# Shaping a nanobody against a DUF2922 domain

The surface this nanobody covers is made of an exposed β-strand, a neighbouring helix and the loops that follow each. It belongs to the target, a DUF2922 domain-containing protein from Bacillales.

Target sequence: MAKTLELNFMTETGKVSRLAIDNPKEPIDQAVVKQSMEQIIASNAFHSPNGNYTAVESARVIERNVTDYEIV

Starting nanobody: QVQLVESGGGVVQPGRSLRLSCAASGSISNIKIMGWYRQAPGKQRELVASIYSRNGGTNYADSVKGRFTISRDNSKNTMYLQMNSLKPEDTAVYYCYAFKLTSSDPDYQRLSSYWGQGTQVTVSS

Backbone model:
């Protein structure tokens, strides 16, 4: 099952910017997610239209399940 | 796709040193962050150290500052963790990880995460 971890950051303008992590390592714990977000802020490697990330805001896990049907 | 392979784990006495290696191969362009997490039995994963591709900056967990050093050899696409003054509390499986930028859409940036298989470090008297 494919999961995406969506991370929302505060930015320099005060607007929120989103960054997704595909195929995150499980289990996904709040403390580990927060550590990853703080690391992403510290890296200063991700530039948004609203400036650099300045603080964590929120996070969520999205799970997509797909069932394929062959129509022949 | 990116493959990460760790090596260098082992059993050592307290106070000794180990050096972990993480070799990266495959589509390694646009890797923005590399580093190490560790997980002891029955505990959550915890961040140990990170190195950033943009500026070569590093970050360390408070519990390892001054004892561990993260570095990278770009000619070998290999990251290292030098672990000095090892303590029993450092006993864990150590995982190499990487975050690769896969979309820079200004409204929705995306990373892919890659993880190694883990290497056991055991510090016991």
């Amino acid at each position: 099952m494919a999961k995406t971890l969506e991370l929302n950051f505060m930015t320099e303008t005060g607007k929120v910017s989103r960054l997704a992590i595909d195929n995150p390592k499980e289990p996904i714990d709040q403390a580990v997610v927060k550590q990853s977000m703080e690391q992403i802020i510290a890296s200063n490697a991700f530039h948004s239209p609203n400036g650099n990330y300045t603080a964590v805001e929120s996070a969520r896990v999205i799970e997509r399940n797909v069932t394929d049907y062959e129509i022949v | 796709q990116v493959q990460l392979v760790e090596s260098g784990g082992g059993v050592v006495q307290p106070g000794r040193s180990l050096r972990l290696s993480c070799a990266a191969s495959g589509s390694i362009s646009n890797i923005k962050i590399m580093g190490w997490y560790r997980q002891a039995p029955g505990k959550q994963r915890e961040l140990v150290a990170s190195i950033y591709s943009r500026n070569g900056g590093t970050n360390y967990a408070d519990s390892v500052k001054g004892r561990f050093t993260i570095s990278r050899d770009n000619s070998k696409n290999t990251m290292y963790l030098q672990m000095n003054s090892l303590k029993p509390e450092d006993t864990a499986v150590y995982y190499c990880y990487a975050f690769k930028l896969t979309s820079s859409d200004p409204d929705y940036q995306r990373l892919s995460s890659y993880w190694g298989q883990g290497t056991q470090v055991t510090v016991s008297s």

Every structure and outcome here comes from computational prediction, and none is measured. Residues are numbered sequentially along each chain, without an antibody numbering scheme.

At the start, the binder's CDR3 loop runs alongside the target strand, pairing backbones with A20 and D22. CDR1, CDR2 and part of the framework meet the target's helix and nearby loops. Each variant is built on, and compared with, the template, meaning the best design so far. Changes always refer to binder residues.

## The strand edge and its surroundings

Is the binder predicted to be weaker or stronger with L101V, Y108R and L111I, all in CDR3? Neither, and the template stays. I111 keeps leucine's contacts with the target's L19, I21 and F46, and V101 moves closer to F46. R108 gives up tyrosine's hold on the target's E6, R18 and A20. Either these differences matter little or they cancel.

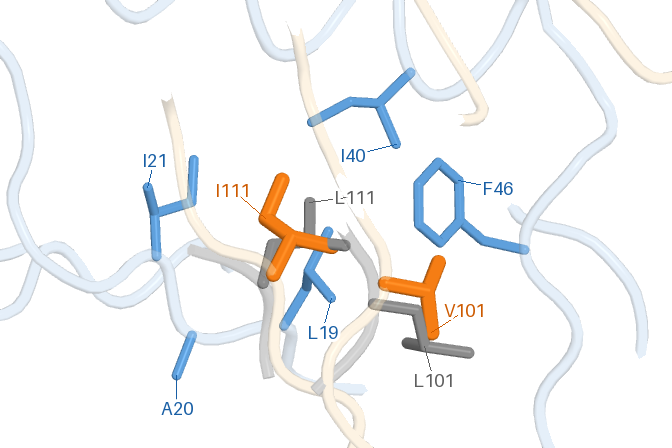
L111I and L101V near target L19, I21 and F46, with old side chains gray, new ones orange and target residues blue. Dashes in these pictures mark polar contacts in a single prediction; the text counts only contacts that most of the models share.

Is the Y108D variant expected to bind more tightly than the template? No, about as tightly, so it is not kept. Aspartate loses the hydrogen bond to the target's E6 and touches only R18. The tyrosine thus appears dispensable despite its broad contact, though an acid beside an arginine may offer some compensation.

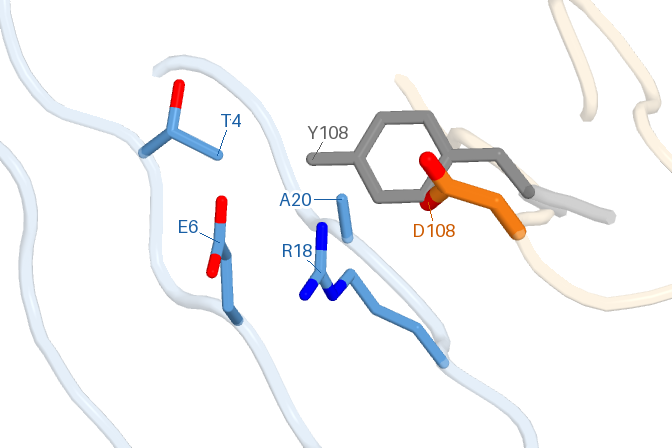
Y108D with target T4, E6, R18 and A20.

Is it worth making S50P in CDR2 along with R110G and S112K in CDR3? Probably not, as binding is predicted to fall. In the template, S50 touches the target's Q39, R110 forms a salt bridge with D22, and S112 grazes D22. The model cannot place this variant reliably, so the cause is open: the salt bridge is removed, but proline and glycine can also disturb a strand.

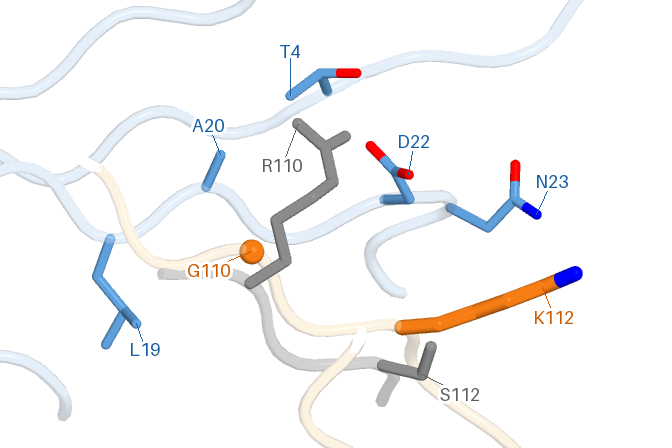
R110G and S112K near target A20, D22 and N23.

## The end of the helix and the loop beyond

Should the pair Y52V and D107Y be avoided? No, it boosts predicted binding and becomes the template. In CDR2, the smaller valine shifts contact from the target's A42 and S43 to S43 and A45. In CDR3, Y107 rests against the target's P49, where aspartate had no lasting partner. Aromatic rings often sit well on proline, although either change could supply the gain.

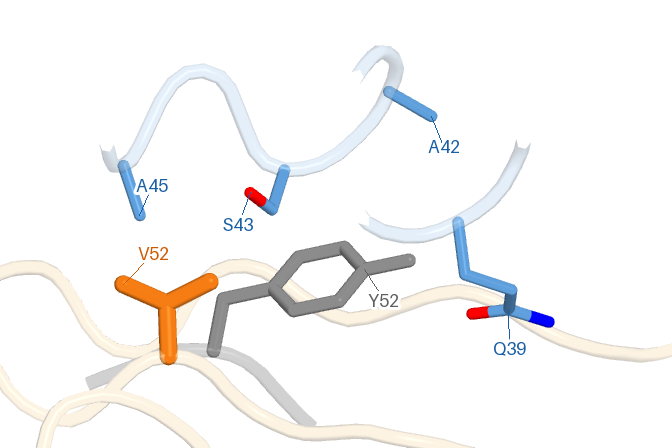
Y52V with target Q39, A42, S43 and A45.

Are Y107D and L111M together likely to harm binding? Yes, the prediction is weaker. The restored aspartate only brushes the target's R18 and P49. M111 keeps leucine's backbone bonds and its contacts with L19 and F46, and also reaches I21. Losing the ring on P49 is therefore the more visible cost, though it is not tested alone.

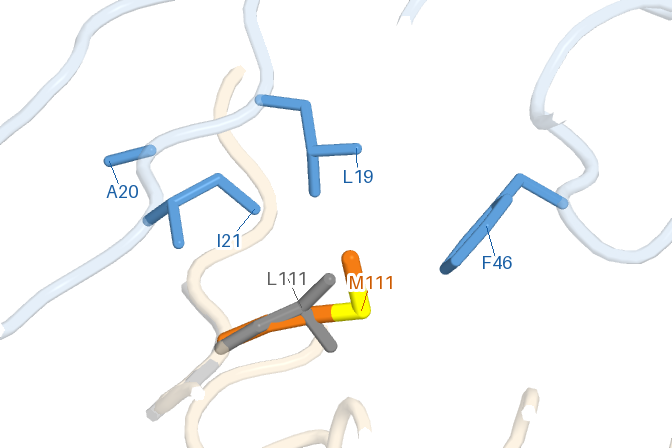
L111M with target L19, A20, I21 and F46.

## Along CDR3 and across to Q39

Do Q109F, R110M and S113D weaken or strengthen the predicted grip? They weaken it greatly, leaving no dependable model of the complex. In the template, Q109 and S113 pair backbones with the target's A20 and D22. Methionine cannot replace R110's salt bridge, and D113 would bring a negative charge near the target's D22, so unfavourable charge is one plausible cause.

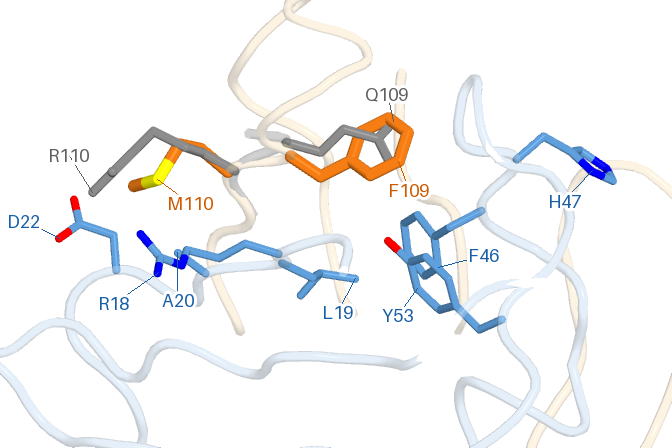
Q109F and R110M near target L19, A20, D22 and F46.

Does the binder come out weaker or stronger with F99H, Y107E and R110G? Far weaker in the prediction, with its position on the target uncertain. The old side chains meet the target's I21, P49 and D22, respectively. Making nonpolar contacts more polar while removing a salt bridge could hurt in several ways that cannot be separated here.

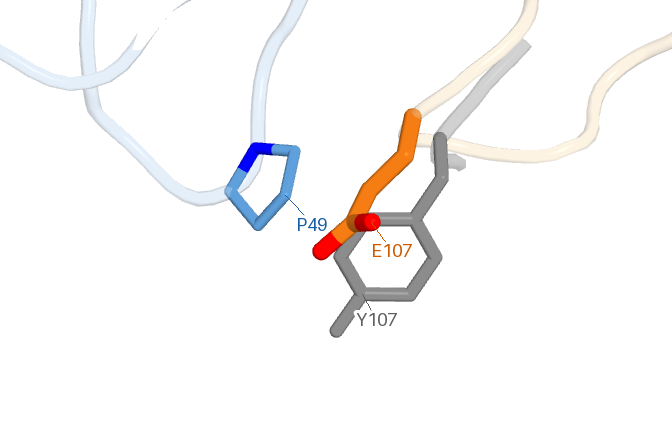
Y107E with target P49.

Is the S50Q variant predicted to bind more tightly than the template? No, less tightly. In this template, serine hydrogen-bonds to the target's Q39, and glutamine bonds to that residue's backbone instead. A hydrogen bond is evidently not enough: the longer polar side chain may fit awkwardly against the helix or be costly to take out of water.

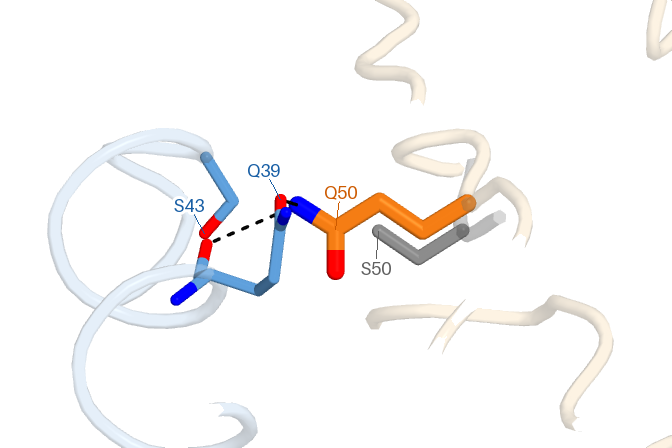
S50Q with target Q39 and S43.

Is there anything to gain from S50W, V52Q and L111T? Probably not, since binding is expected to fall. W50 trades serine's hydrogen bond for contact with the target's Q39, A42 and S43, while Q52 bonds to the backbone of S43 and leaves A45. T111 retains the strand pairing and F46 but loses L19. Thinner nonpolar cover at 52 and 111 may be the cost, or tryptophan may be too bulky.

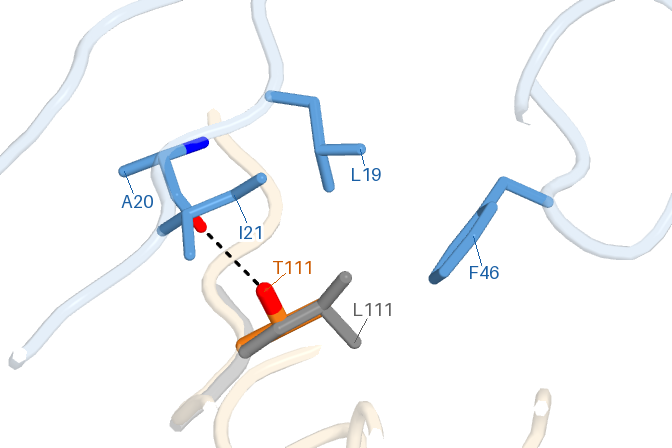
L111T with target L19, A20, I21 and F46.

Should F99G with R110S be avoided? Yes, predicted binding drops sharply, and no trustworthy arrangement emerges. Glycine removes the ring that lies against the target's I21, and serine has no charge to offer D22. Both losses are plausible causes, and glycine may also loosen CDR3.

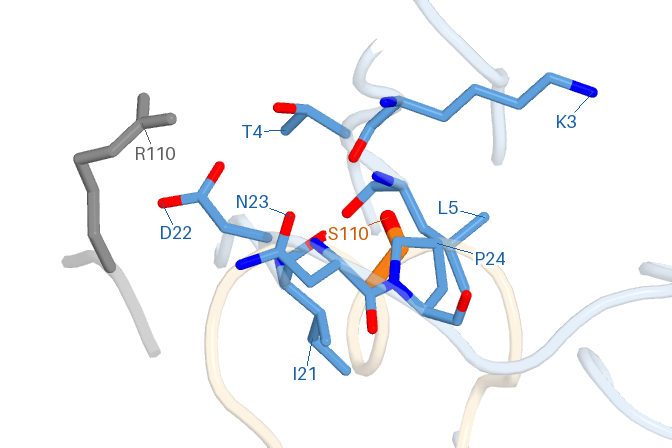
R110S near target I21, D22 and N23, with the variant laid onto the earlier design's pose.

Is Q109P likely to be harmful to binding? No, it is predicted to help, and it joins the template. Proline preserves the backbone hydrogen bond with the target's A20, presumably through its carbonyl, since it has no amide hydrogen. It adds contact with L19, which the binder's Y108 now also touches. The ring may both cover this nonpolar spot and steady CDR3 in its bound shape.

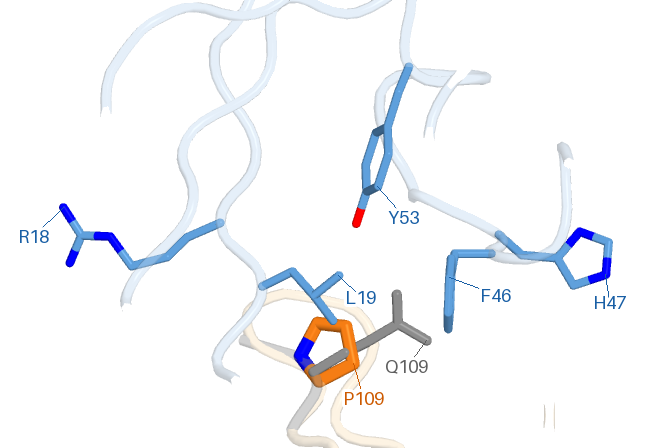
Q109P with target R18, L19, F46 and Y53.

What do K32L in CDR1, S50K and L111A do to the predicted grip? They weaken it severely, and the binder's placement becomes unreliable. In the template, K32 leans on the target's F46, S50 bonds to Q39, and L111 spans L19, I21 and F46. Alanine is too short to cover that hydrophobic patch, and lysine at 50 could bury a charge, but neither explanation is isolated.

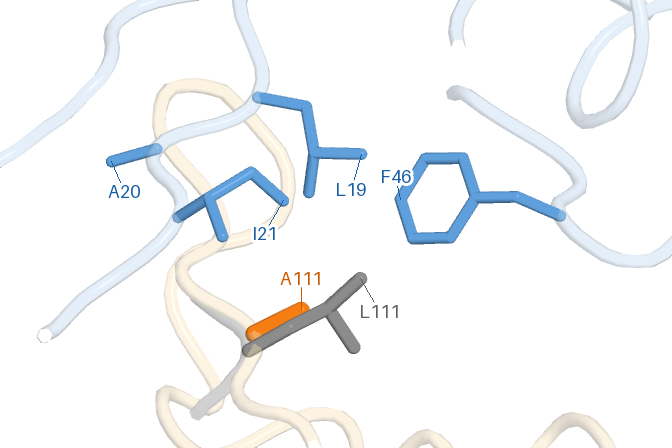
L111A with target L19, A20, I21 and F46.

## Around D22 and the helix face

Weaker or stronger: the binder with S113H? Much weaker, by prediction. Serine pairs backbones with the target's D22 and also bonds to the backbone of N23. Histidine loses these bonds and makes only glancing contact with I21 and S36. As this change comes alone, it suggests that a bulky ring here pries the end of the paired strands apart.

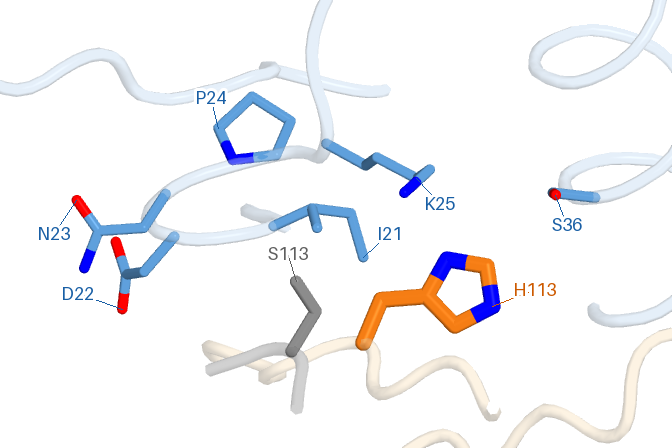
S113H with target I21, D22, N23 and S36.

Is the variant with S50I, N55Y and S112I expected to bind more tightly than the template? Yes, and all three changes are carried forward. I50 replaces a hydrogen bond with nonpolar contact against the target's Q39 and S43. I112 settles against D22 and N23, where serine hardly reaches, and its branched shape suits a strand. Position 55 in CDR2 has no stable contact before or after, so the isoleucines are the likelier contributors.

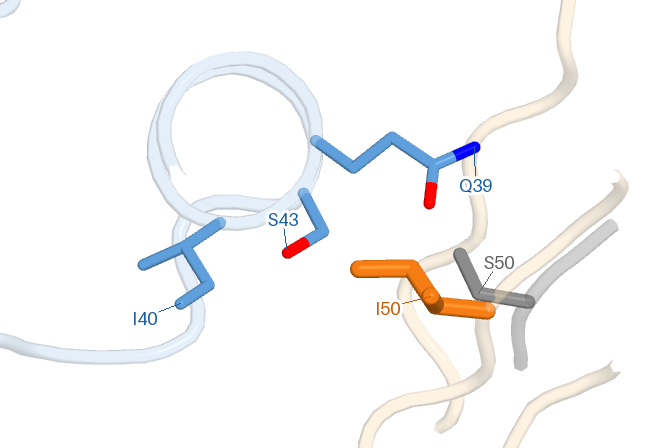
S50I with target Q39, I40 and S43.

Would I50L, with Y97V in CDR3, be worthwhile? Not for binding, as no real difference is predicted, and the template stands. L50 keeps contact with the target's Q39 but not S43, and V97 loses only tyrosine's faint touch on Q39. Position 50 seems to accept either medium-sized aliphatic side chain.

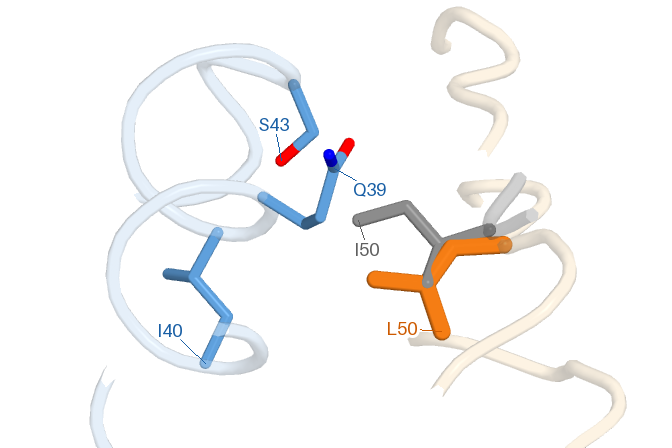
I50L with target Q39, I40 and S43.

Are F99Y and S113A changes to avoid? No, together they raise predicted binding and form the new template. Y99 lies against the target's I21 as phenylalanine does. A113 lacks serine's hydroxyl, yet its backbone bonds to D22 and N23. The binder's L111 regains I21, and W115 gains a bond to the backbone of N23. A small residue at 113 may let this region close snugly, though the credit cannot be divided.

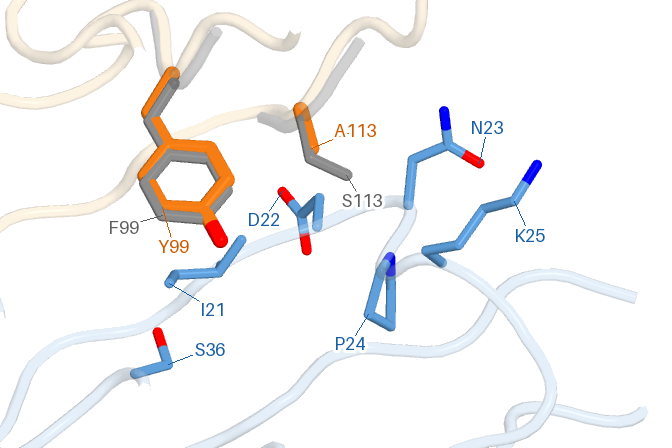
S113A and F99Y with target I21, D22, N23 and K25.

Is V52Y with Y99R likely to hurt? Yes, the predicted loss is large, and the binder shifts on the target. Y52 meets the target's Q39, I40 and S43 instead of A45, and the binder's K32 and I33 lose A45 too. R99 leaves I21 for the backbone of D22 and N23. The starting design accommodates Y52, which casts more suspicion on swapping a ring for a charge at 99.

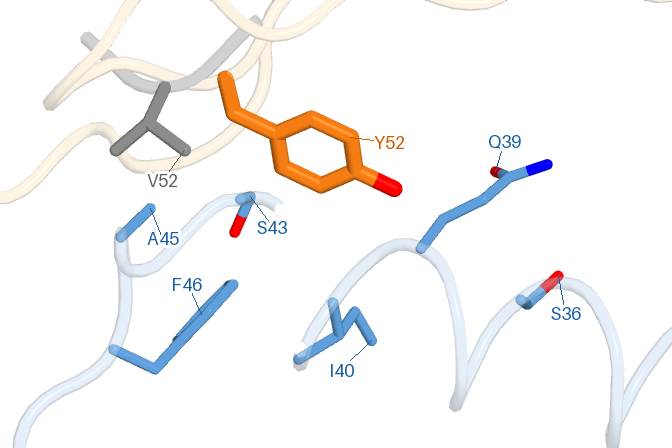
V52Y with target Q39, I40, S43 and A45.

Do T58H and N59M in CDR2, together with R110I, weaken or strengthen the modelled grip? They weaken it greatly. H58 loses threonine's light touch on the helix, and M59 moves from the target's Q39 and A42 to A42 and S43. I110 still touches A20 but cannot form the salt bridge with D22. That loss is a likely cause, although CDR1 also slips off A45.

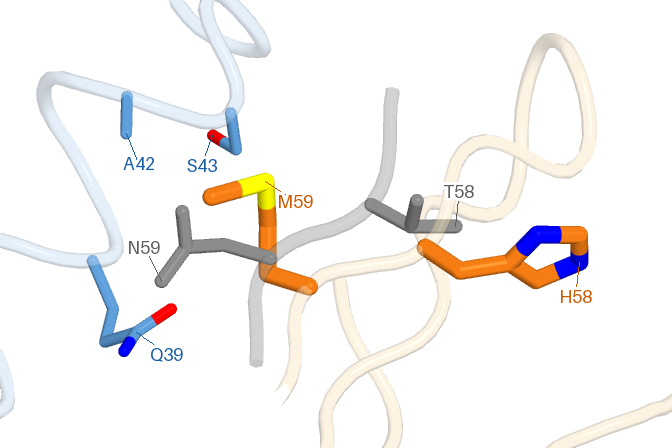
N59M and T58H with target Q39, A42 and S43.

## What this target wants

The best design overall carries S50I, Y52V, N55Y, F99Y, D107Y, Q109P, S112I and S113A. It is predicted to bind far better than the start, with a confidently modelled interface.

Final nanobody: QVQLVESGGGVVQPGRSLRLSCAASGSISNIKIMGWYRQAPGKQRELVAIIVSRYGGTNYADSVKGRFTISRDNSKNTMYLQMNSLKPEDTAVYYCYAYKLTSSDPYYPRLIAYWGQGTQVTVSS

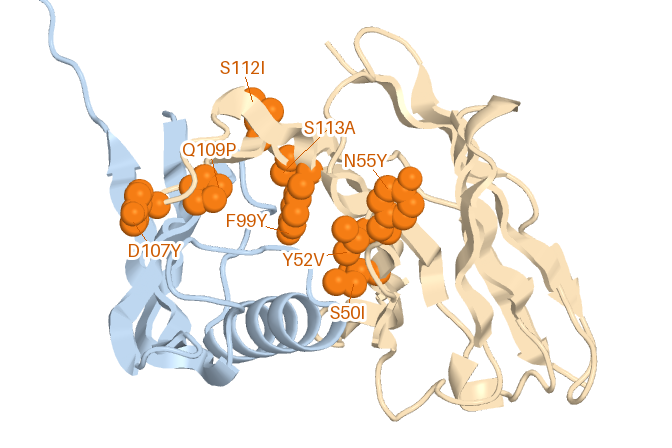
The whole final complex, with the target pale blue, the binder pale orange and side chains that differ from the start as orange spheres.

The predictions favor a CDR3 that pairs its backbone with the target's A20 and D22 and covers the hydrophobic patch of L19, I21 and F46. In the binder, that means proline at 109, a sizeable aliphatic residue such as leucine at 111, and phenylalanine or tyrosine at 99. Position 113 should stay small, as alanine or serine. Arginine at 110 is worth keeping opposite the target's D22: every variant lacking it fares worse, though all carry other changes.

Against the helix and its following loop, the predictions favor isoleucine or leucine at binder position 50, valine at 52 and tyrosine at 107, with isoleucine at 112 back on the strand. These preferences come from combined changes and are less certain. Position 108 is more forgiving than its contacts suggest.

The clearest things to avoid are histidine at 113 and glutamine at 50, each predicted to weaken binding on its own. Designs that remove the six-membered ring at 99, or put a short side chain at 111, are also disfavored.